A long, exposed helix offers a binder no pocket, only a narrow stripe of hydrophobic side chains bordered by charges. A partner has to cover that stripe over many turns while accommodating the acids and bases along its edges. The target here is such a helix, from the Sec-independent protein translocase protein TatA of Bacillaceae. All structures are models, and the effects on binding are estimated from them without any experimental test.

Target sequence: MESQVLQAVKELLHEVREMRAEMESFKQEMREEIKELHVRIGKLETKVDKLHDKFELHAQKQWQTEADVYRLKKLIGIE

Starting binder: SELEEVLDELLEEMEETIEEFEDFVEIAEEILADMLDYAEKVLKKNGVDEEVQEEALKEVKKAVKQITKKLKKPMKRIKKRIKKVLKKL

In silico complex, binder last:
Amino acid sequence: MESQVLQAVKELLHEVREMRAEMESFKQEMREEIKELHVRIGKLETKVDKLHDKFELHAQKQWQTEADVYRLKKLIGIE
Amino acid sequence: SELEEVLDELLEEMEETIEEFEDFVEIAEEILADMLDYAEKVLKKNGVDEEVQEEALKEVKKAVKQITKKLKKPMKRIKKRIKKVLKKL
């Protein structure tokens, strides 16, 4: 017959294996949360890049419009 | 003996559990720190309102802090459970 000590140690080993399974599930959950945050930062980068591009385009159009007005004034003879 | 084999297996499983979880937390914290540094650089681009930049960065910092807290709370619980197993030995 197996000793009471052997059975107690086997039960402890089962408890540790159960704990380890819970830990692996938690690690997976945390990987998913970190991945989600990474995706959110990537989306934020895209939005920031779009805002920056619009800012650059708007400034460029404003400068071009001023140049067009200047050229028109010269053509009309406002000298 | 069978008892010796099971004891060795138990001790190995306990050591691996702690080590693997500690390694996971360390790596996760390094990744989170790198992500925060990247977000800071991304948010400081011209053409974005400074108040929006600060609010967005604050939200990223909050998310990193919450994830870090979630990482560390189970570590304390796991260590307490393993300590209880050691006391039963």

The 89-residue binder has two helices joined by a loop. Helix 1 follows the target from V5 to about D49, and helix 2 runs back toward target L12. Each round edits the binder and is compared with the reference, the best design so far, which is initially the starting sequence.

## Round 1: Position 39

A39→R makes predicted binding much weaker. The helix 1 alanine lies against target I41. Arginine keeps that contact and adds a salt bridge to target E45, but binder Y38 loses its hydrogen bond to E45 and binder V42 loses contact with it. The new ion pair seems to displace more useful interactions.

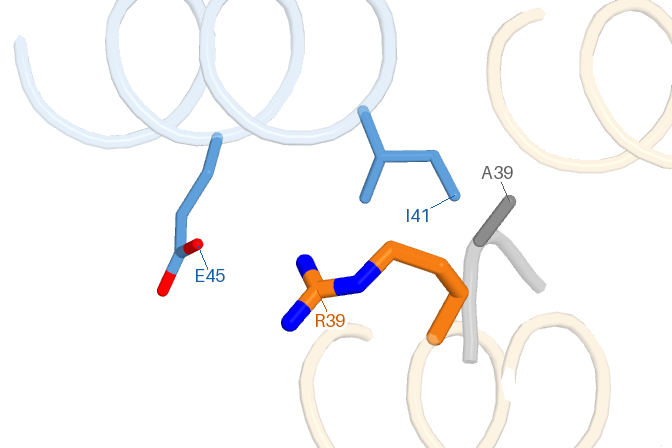
A39→R beside target I41 and E45, with the old side chain gray, the new one orange and target residues blue. The close-ups each come from a single predicted structure, whose polar contacts are dashed; the text follows the consensus of the predictions, so the two can differ.

## Round 2: Positions 16, 47 and 64

With E16→Q + G47→P + V64→S, computed binding goes down. Glutamine reduces the salt bridge with target R20 to a hydrogen bond. Proline gives up the loop glycine's faint contacts, while serine, like valine, only grazes target L37. Binder N46 also loses its backbone hydrogen bond to target H52. No single edit can be blamed.

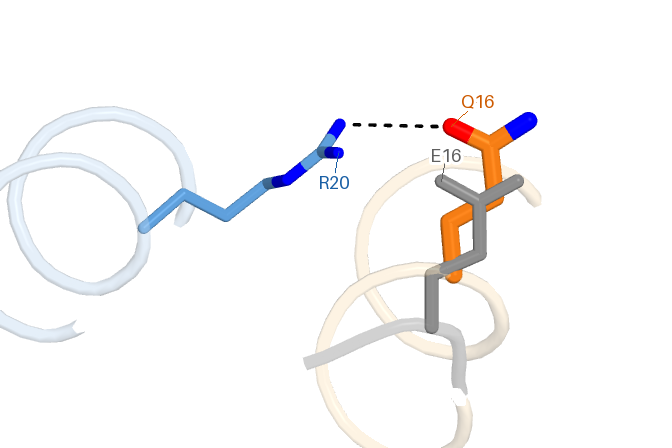
E16→Q with target R20.

## Round 3: Position 63

A63→L comes out behind in the prediction. This helix 2 alanine touches target L37, and leucine reaches R40 as well, but binder V48 in the loop separates from target V48. The extra bulk may shift the fit of the chains.

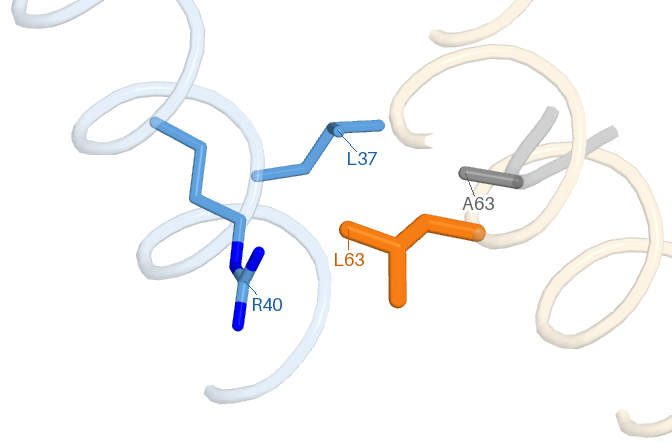
A63→L with target L37 and R40.

## Round 4: Positions 28, 39 and 42

Predicted affinity is far lower for A28→T + A39→K + V42→I. Threonine loses a marginal contact with target I34, lysine leaves target I41, and isoleucine retains only a trace of valine's contact with target E45 and V48. Although the edits are not separated, both designs with a long cation at 39 fare badly.

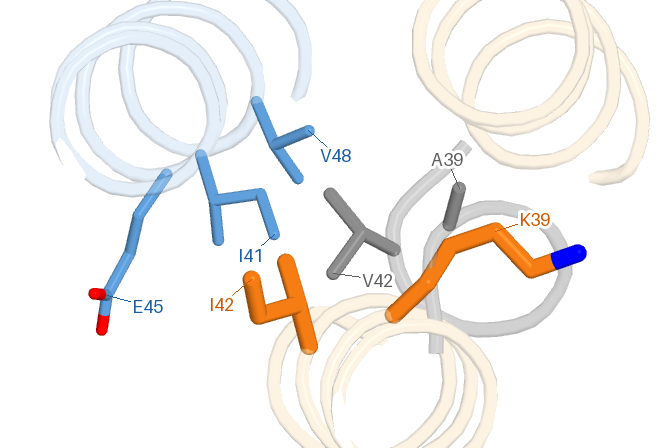
V42→I and A39→K with target I41, E45 and V48.

## Round 5: Position 82

I82→L leaves predicted binding essentially unchanged, and the reference stays. Both isomers rest against target M19 from helix 2, suggesting that this spot accepts either branching pattern in a hydrophobic side chain of this size.

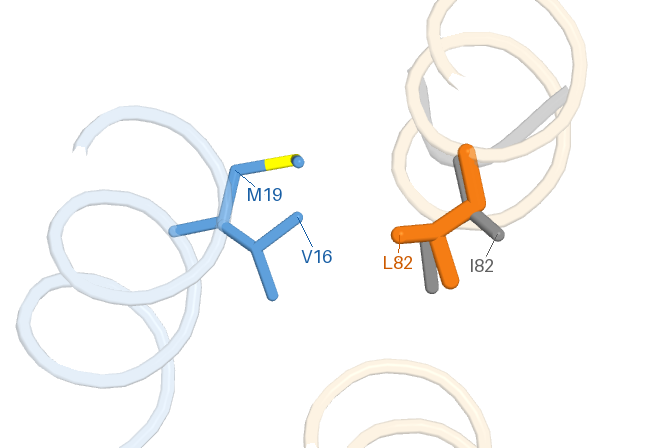
I82→L with target V16 and M19.

## Round 6: Position 24

F24→T sends computed binding sharply down. The helix 1 phenylalanine lies across target K27, M30 and R31, where a ring can cover both methionine and the hydrocarbon stems of basic residues. Threonine is probably too short to do so, though the variant's placement is too uncertain to reveal its contacts.

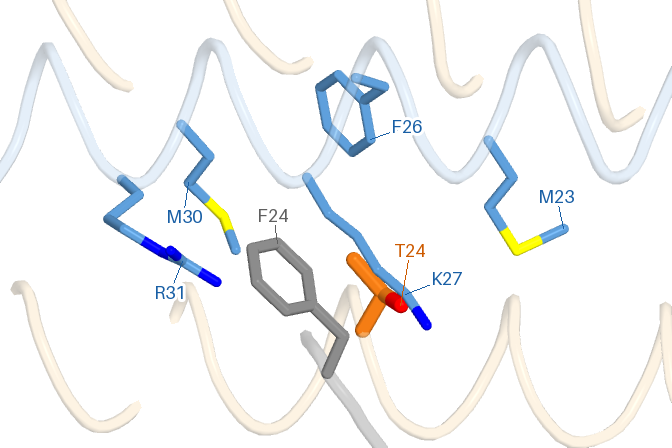
F24→T with target F26, K27, M30 and R31.

## Round 7: Position 64

For V64→Y, predicted binding is weaker. Tyrosine skims target L37 just as valine does. Some contacts form elsewhere, but near the loop binder K45 loses target V48 and D49, and binder N46 loses target H52. The local contacts do not explain these distant changes.

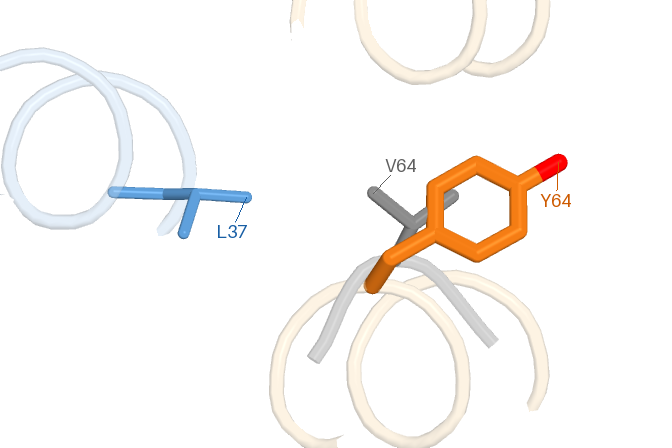
V64→Y with target L37.

## Round 8: Positions 10, 13 and 38

L10→F + E13→Q + Y38→H lowers predicted affinity. Phenylalanine meets the same target residues as leucine: L12, L13 and V16. Glutamine trades salt bridges with target R17 and R20 for a hydrogen bond to R20. Histidine hardly reaches target I41 and lacks tyrosine's hydrogen bond to E45. The polar losses are plausible causes, but neither is isolated.

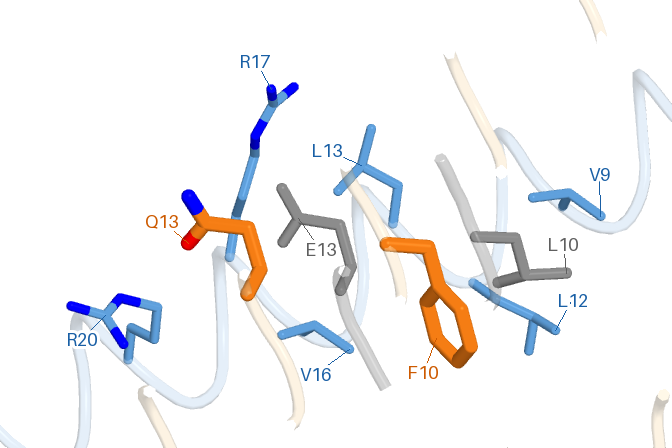
L10→F and E13→Q with target L12, L13, V16, R17 and R20.

## Round 9: Positions 32, 45 and 70

The combination L32→Q + K45→F + K70→R falls far behind in the prediction. In the reference, binder L32 brushes target I34 and L37, while the lysines at 45 and 70 pair with target D49 and E33, respectively. Phenylalanine cannot form a salt bridge, whereas arginine could. The variant has no reliable docked arrangement, so the cause remains open.

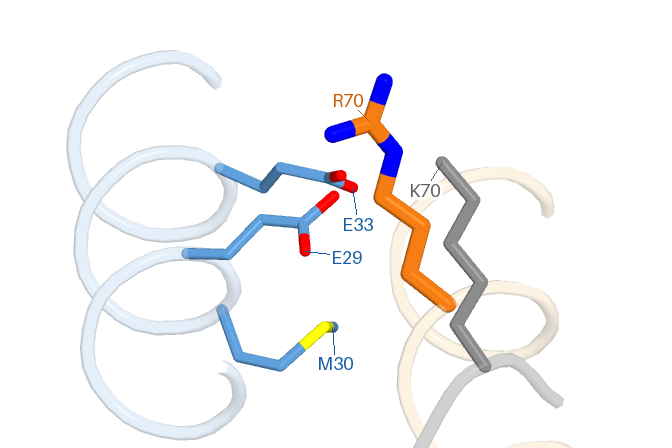
K70→R with target E29, M30 and E33, the variant laid onto the earlier design's pose.

## Round 10: Position 32

With L32→W alone, predicted binding is much weaker, and again the model cannot place the binder with confidence. Leucine's light contact with target I34 and L37 hardly explains this. It may support the packing between the binder's own helices, a role that neither bulky tryptophan nor polar glutamine would easily fill.

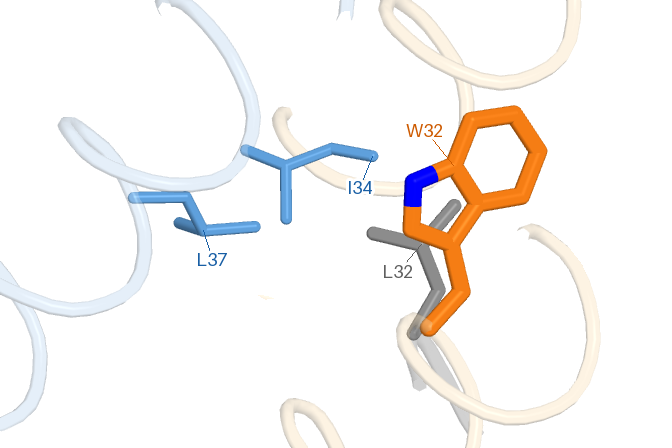
L32→W with target I34 and L37, the variant laid onto the earlier design's pose.

## Round 11: Position 20

Computed binding goes down with E20→K. The helix 1 glutamate pairs with target R20, despite lying near the like-charged target E24. Lysine replaces that attraction with a positive charge next to R20, a likely source of the penalty. Farther off, binder K88 loses its salt bridge to target E15.

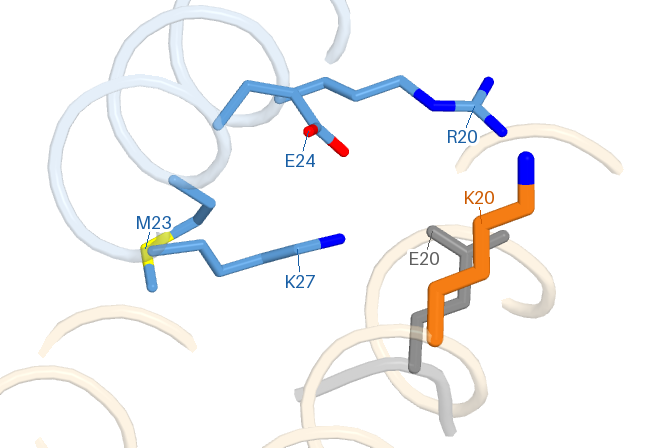
E20→K with target R20, M23, E24 and K27.

## Round 12: Positions 3, 20 and 24

L3→R + E20→Q + F24→T gives much lower predicted affinity. The edits remove a leucine that covers target V5 and L6, the charge facing target R20, and the ring over target M30. The new contacts cannot be read reliably. Since F24→T alone has a similar effect, little can be learned about its companions.

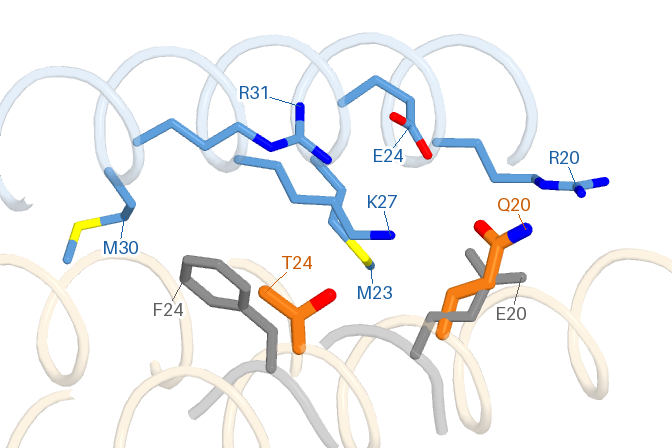
F24→T and E20→Q with target R20, M23, K27, M30 and R31.

## Round 13: Position 24

Under F24→H, predicted binding is far weaker, and the complex is poorly defined. Histidine keeps a flat ring but is smaller and more polar than phenylalanine. Together with the threonine result, this suggests that target K27, M30 and R31 call for a broad nonpolar surface.

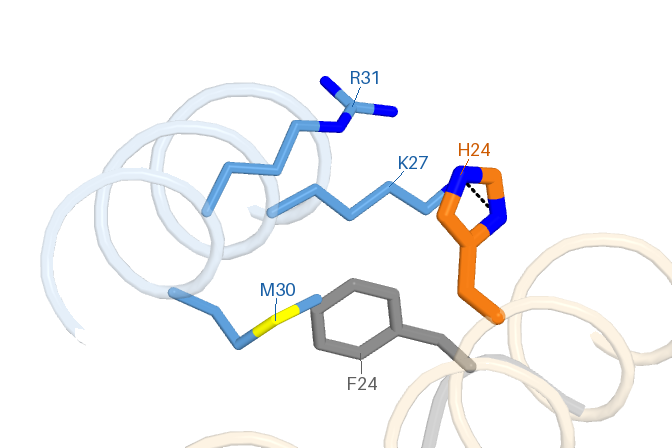
F24→H with target K27, M30 and R31.

## Round 14: Positions 3, 20 and 71

L3→K + E20→Q + L71→V comes out far behind in the prediction. A charge replaces the leucine at target V5 and L6, the acid facing target R20 becomes neutral, and the helix 2 leucine at target M30 is shortened. Each could cost an interaction, but no dependable geometry emerges to tell them apart.

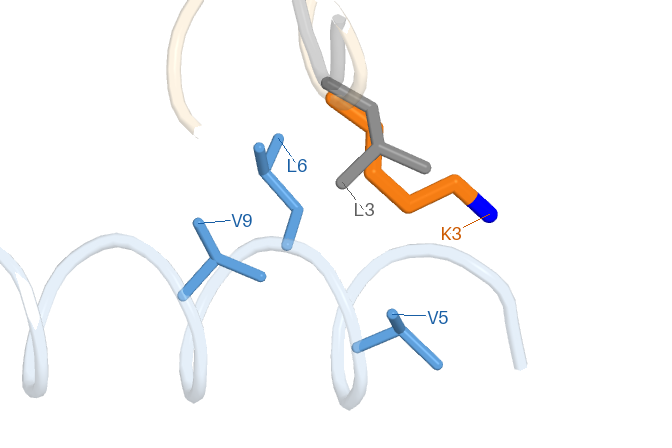
L3→K with target V5, L6 and V9.

## Round 15: Positions 20, 35 and 48

Predicted affinity is lower with E20→D + M35→K + V48→F. Aspartate pairs with target K27 in place of R20 and remains near E24. Lysine hydrogen-bonds to target H38 and keeps I41, but loses methionine's contact with L37. In the loop, phenylalanine forfeits valine's hold on target V48 and L51. The new polar bonds apparently fail to offset the losses.

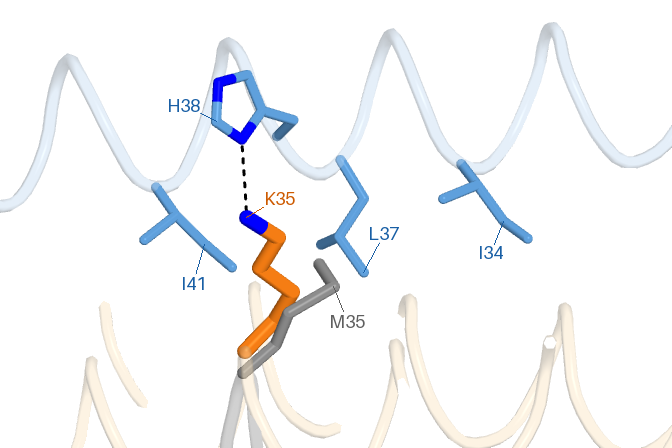
M35→K with target I34, L37, H38 and I41.

## Round 16: Position 20

E20→Y drives computed binding steeply down. Tyrosine lies against target M23 and E24 and hydrogen-bonds to E24 and K27, yet the salt bridge to target R20 is gone. Every replacement tried here removes, moves or reverses the negative charge, which suggests that this particular ion pair matters more than added contact.

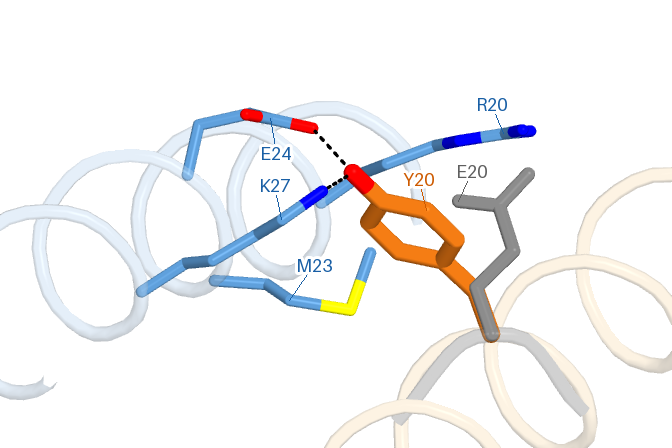
E20→Y with target R20, M23, E24 and K27.

## Round 17: Position 21

With F21→S, predicted binding is stronger, and this design becomes the reference. The helix 1 phenylalanine contacts target M23 and F26, whereas serine scarcely reaches M23. However, binder M75 on helix 2 now settles against target M23, F26 and K27. The ring may have been crowding this patch and holding the second helix away.

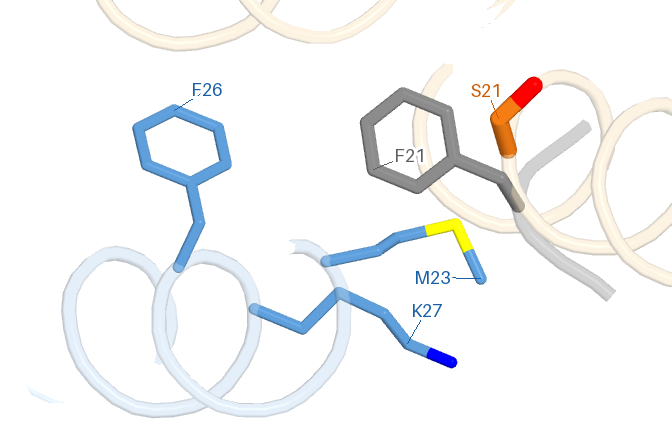
F21→S with target M23, F26 and K27.

## Round 18: Positions 17, 74 and 81

Added to the S21 design, T17→L + P74→Q + R81→Q raises predicted affinity, and all three edits pass into the reference. Leucine keeps threonine's contacts with target R20 and M23 and extends to M19. Q74 adds target M23 to proline's contact with F26 and restores a backbone amide hydrogen within helix 2. Q81 stays on target M19 but gives up a salt bridge to E22. Better coverage of the methionines and a more regular helix are plausible explanations, though the credit cannot be divided.

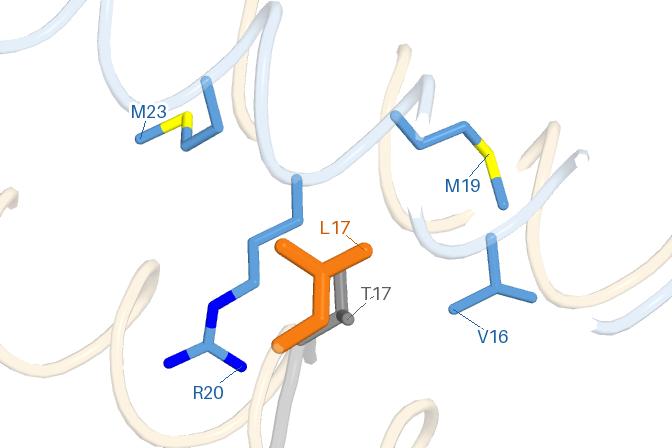
T17→L with target V16, M19, R20 and M23, the old binder laid onto the new pose.

## Round 19: Positions 14, 48 and 71

Against this reference, M14→L + V48→K + L71→F makes predicted binding much weaker. L14 keeps little of methionine's contact with target V16, and neither residue at loop position 48 holds the target steadily. F71 loses target M30 and only grazes F26, both of which leucine covers. Poorer hydrophobic fit is the likely cost, but the edits are not tested singly.

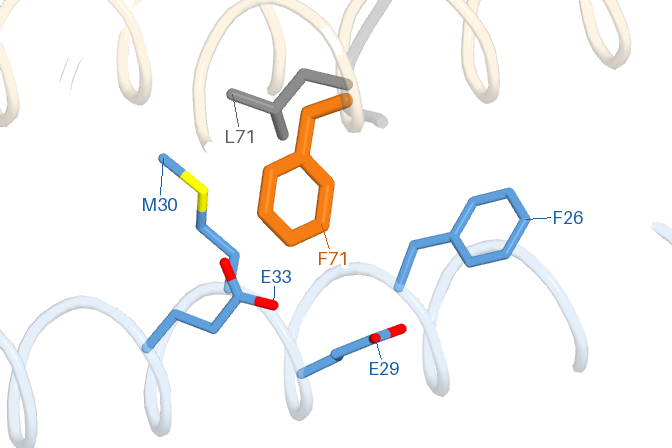
L71→F with target F26, E29, M30 and E33.

## What the predictions favor

The best design is the round 18 reference, carrying T17→L + F21→S + P74→Q + R81→Q. Its predicted binding is much stronger than that of the start, and its interface is modeled with confidence.

Final binder: SELEEVLDELLEEMEELIEESEDFVEIAEEILADMLDYAEKVLKKNGVDEEVQEEALKEVKKAVKQITKKLKKQMKRIKKQIKKVLKKL

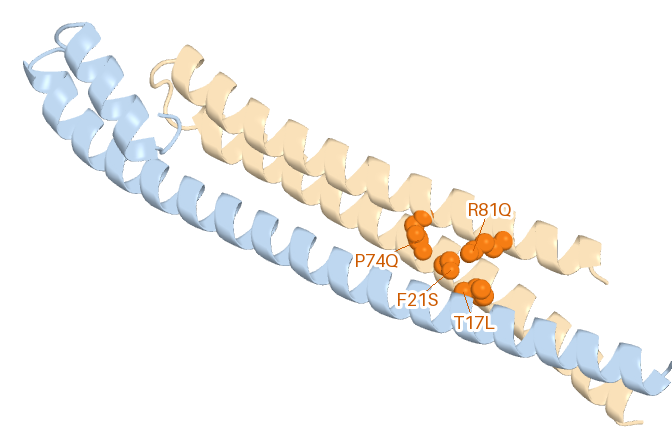
The final complex, with the target pale blue, the binder pale orange and side chains that differ from the start as orange spheres.

The predictions favor close-fitting nonpolar coverage of the target's stripe. Binder L3, V6, L10, M14 and V85 cover the stretch from target V5 to V16, F24 and L71 flank target M30, and M35 and Y38 meet target I41. Single edits give the clearest support for a large nonpolar ring at binder 24, leucine at 32, and small residues at 21, 39 and 63. Around target M19, M23 and F26, binder L17, Q74 and Q81 are favored as a group, while position 82 accepts isoleucine or leucine.

Along the edges, the models favor glutamate at binder 20 facing target R20. They also retain binder E9, E13 and E16 by the target's arginines, and binder K45 and K70 opposite target D49 and E33, though these are not tested alone. The changes to avoid are shrinking the ring at 24 or making it polar, removing the acid at 20, placing a long cation at 39, and adding bulk at 32, 63 or 64, even where a larger side chain offers a new contact.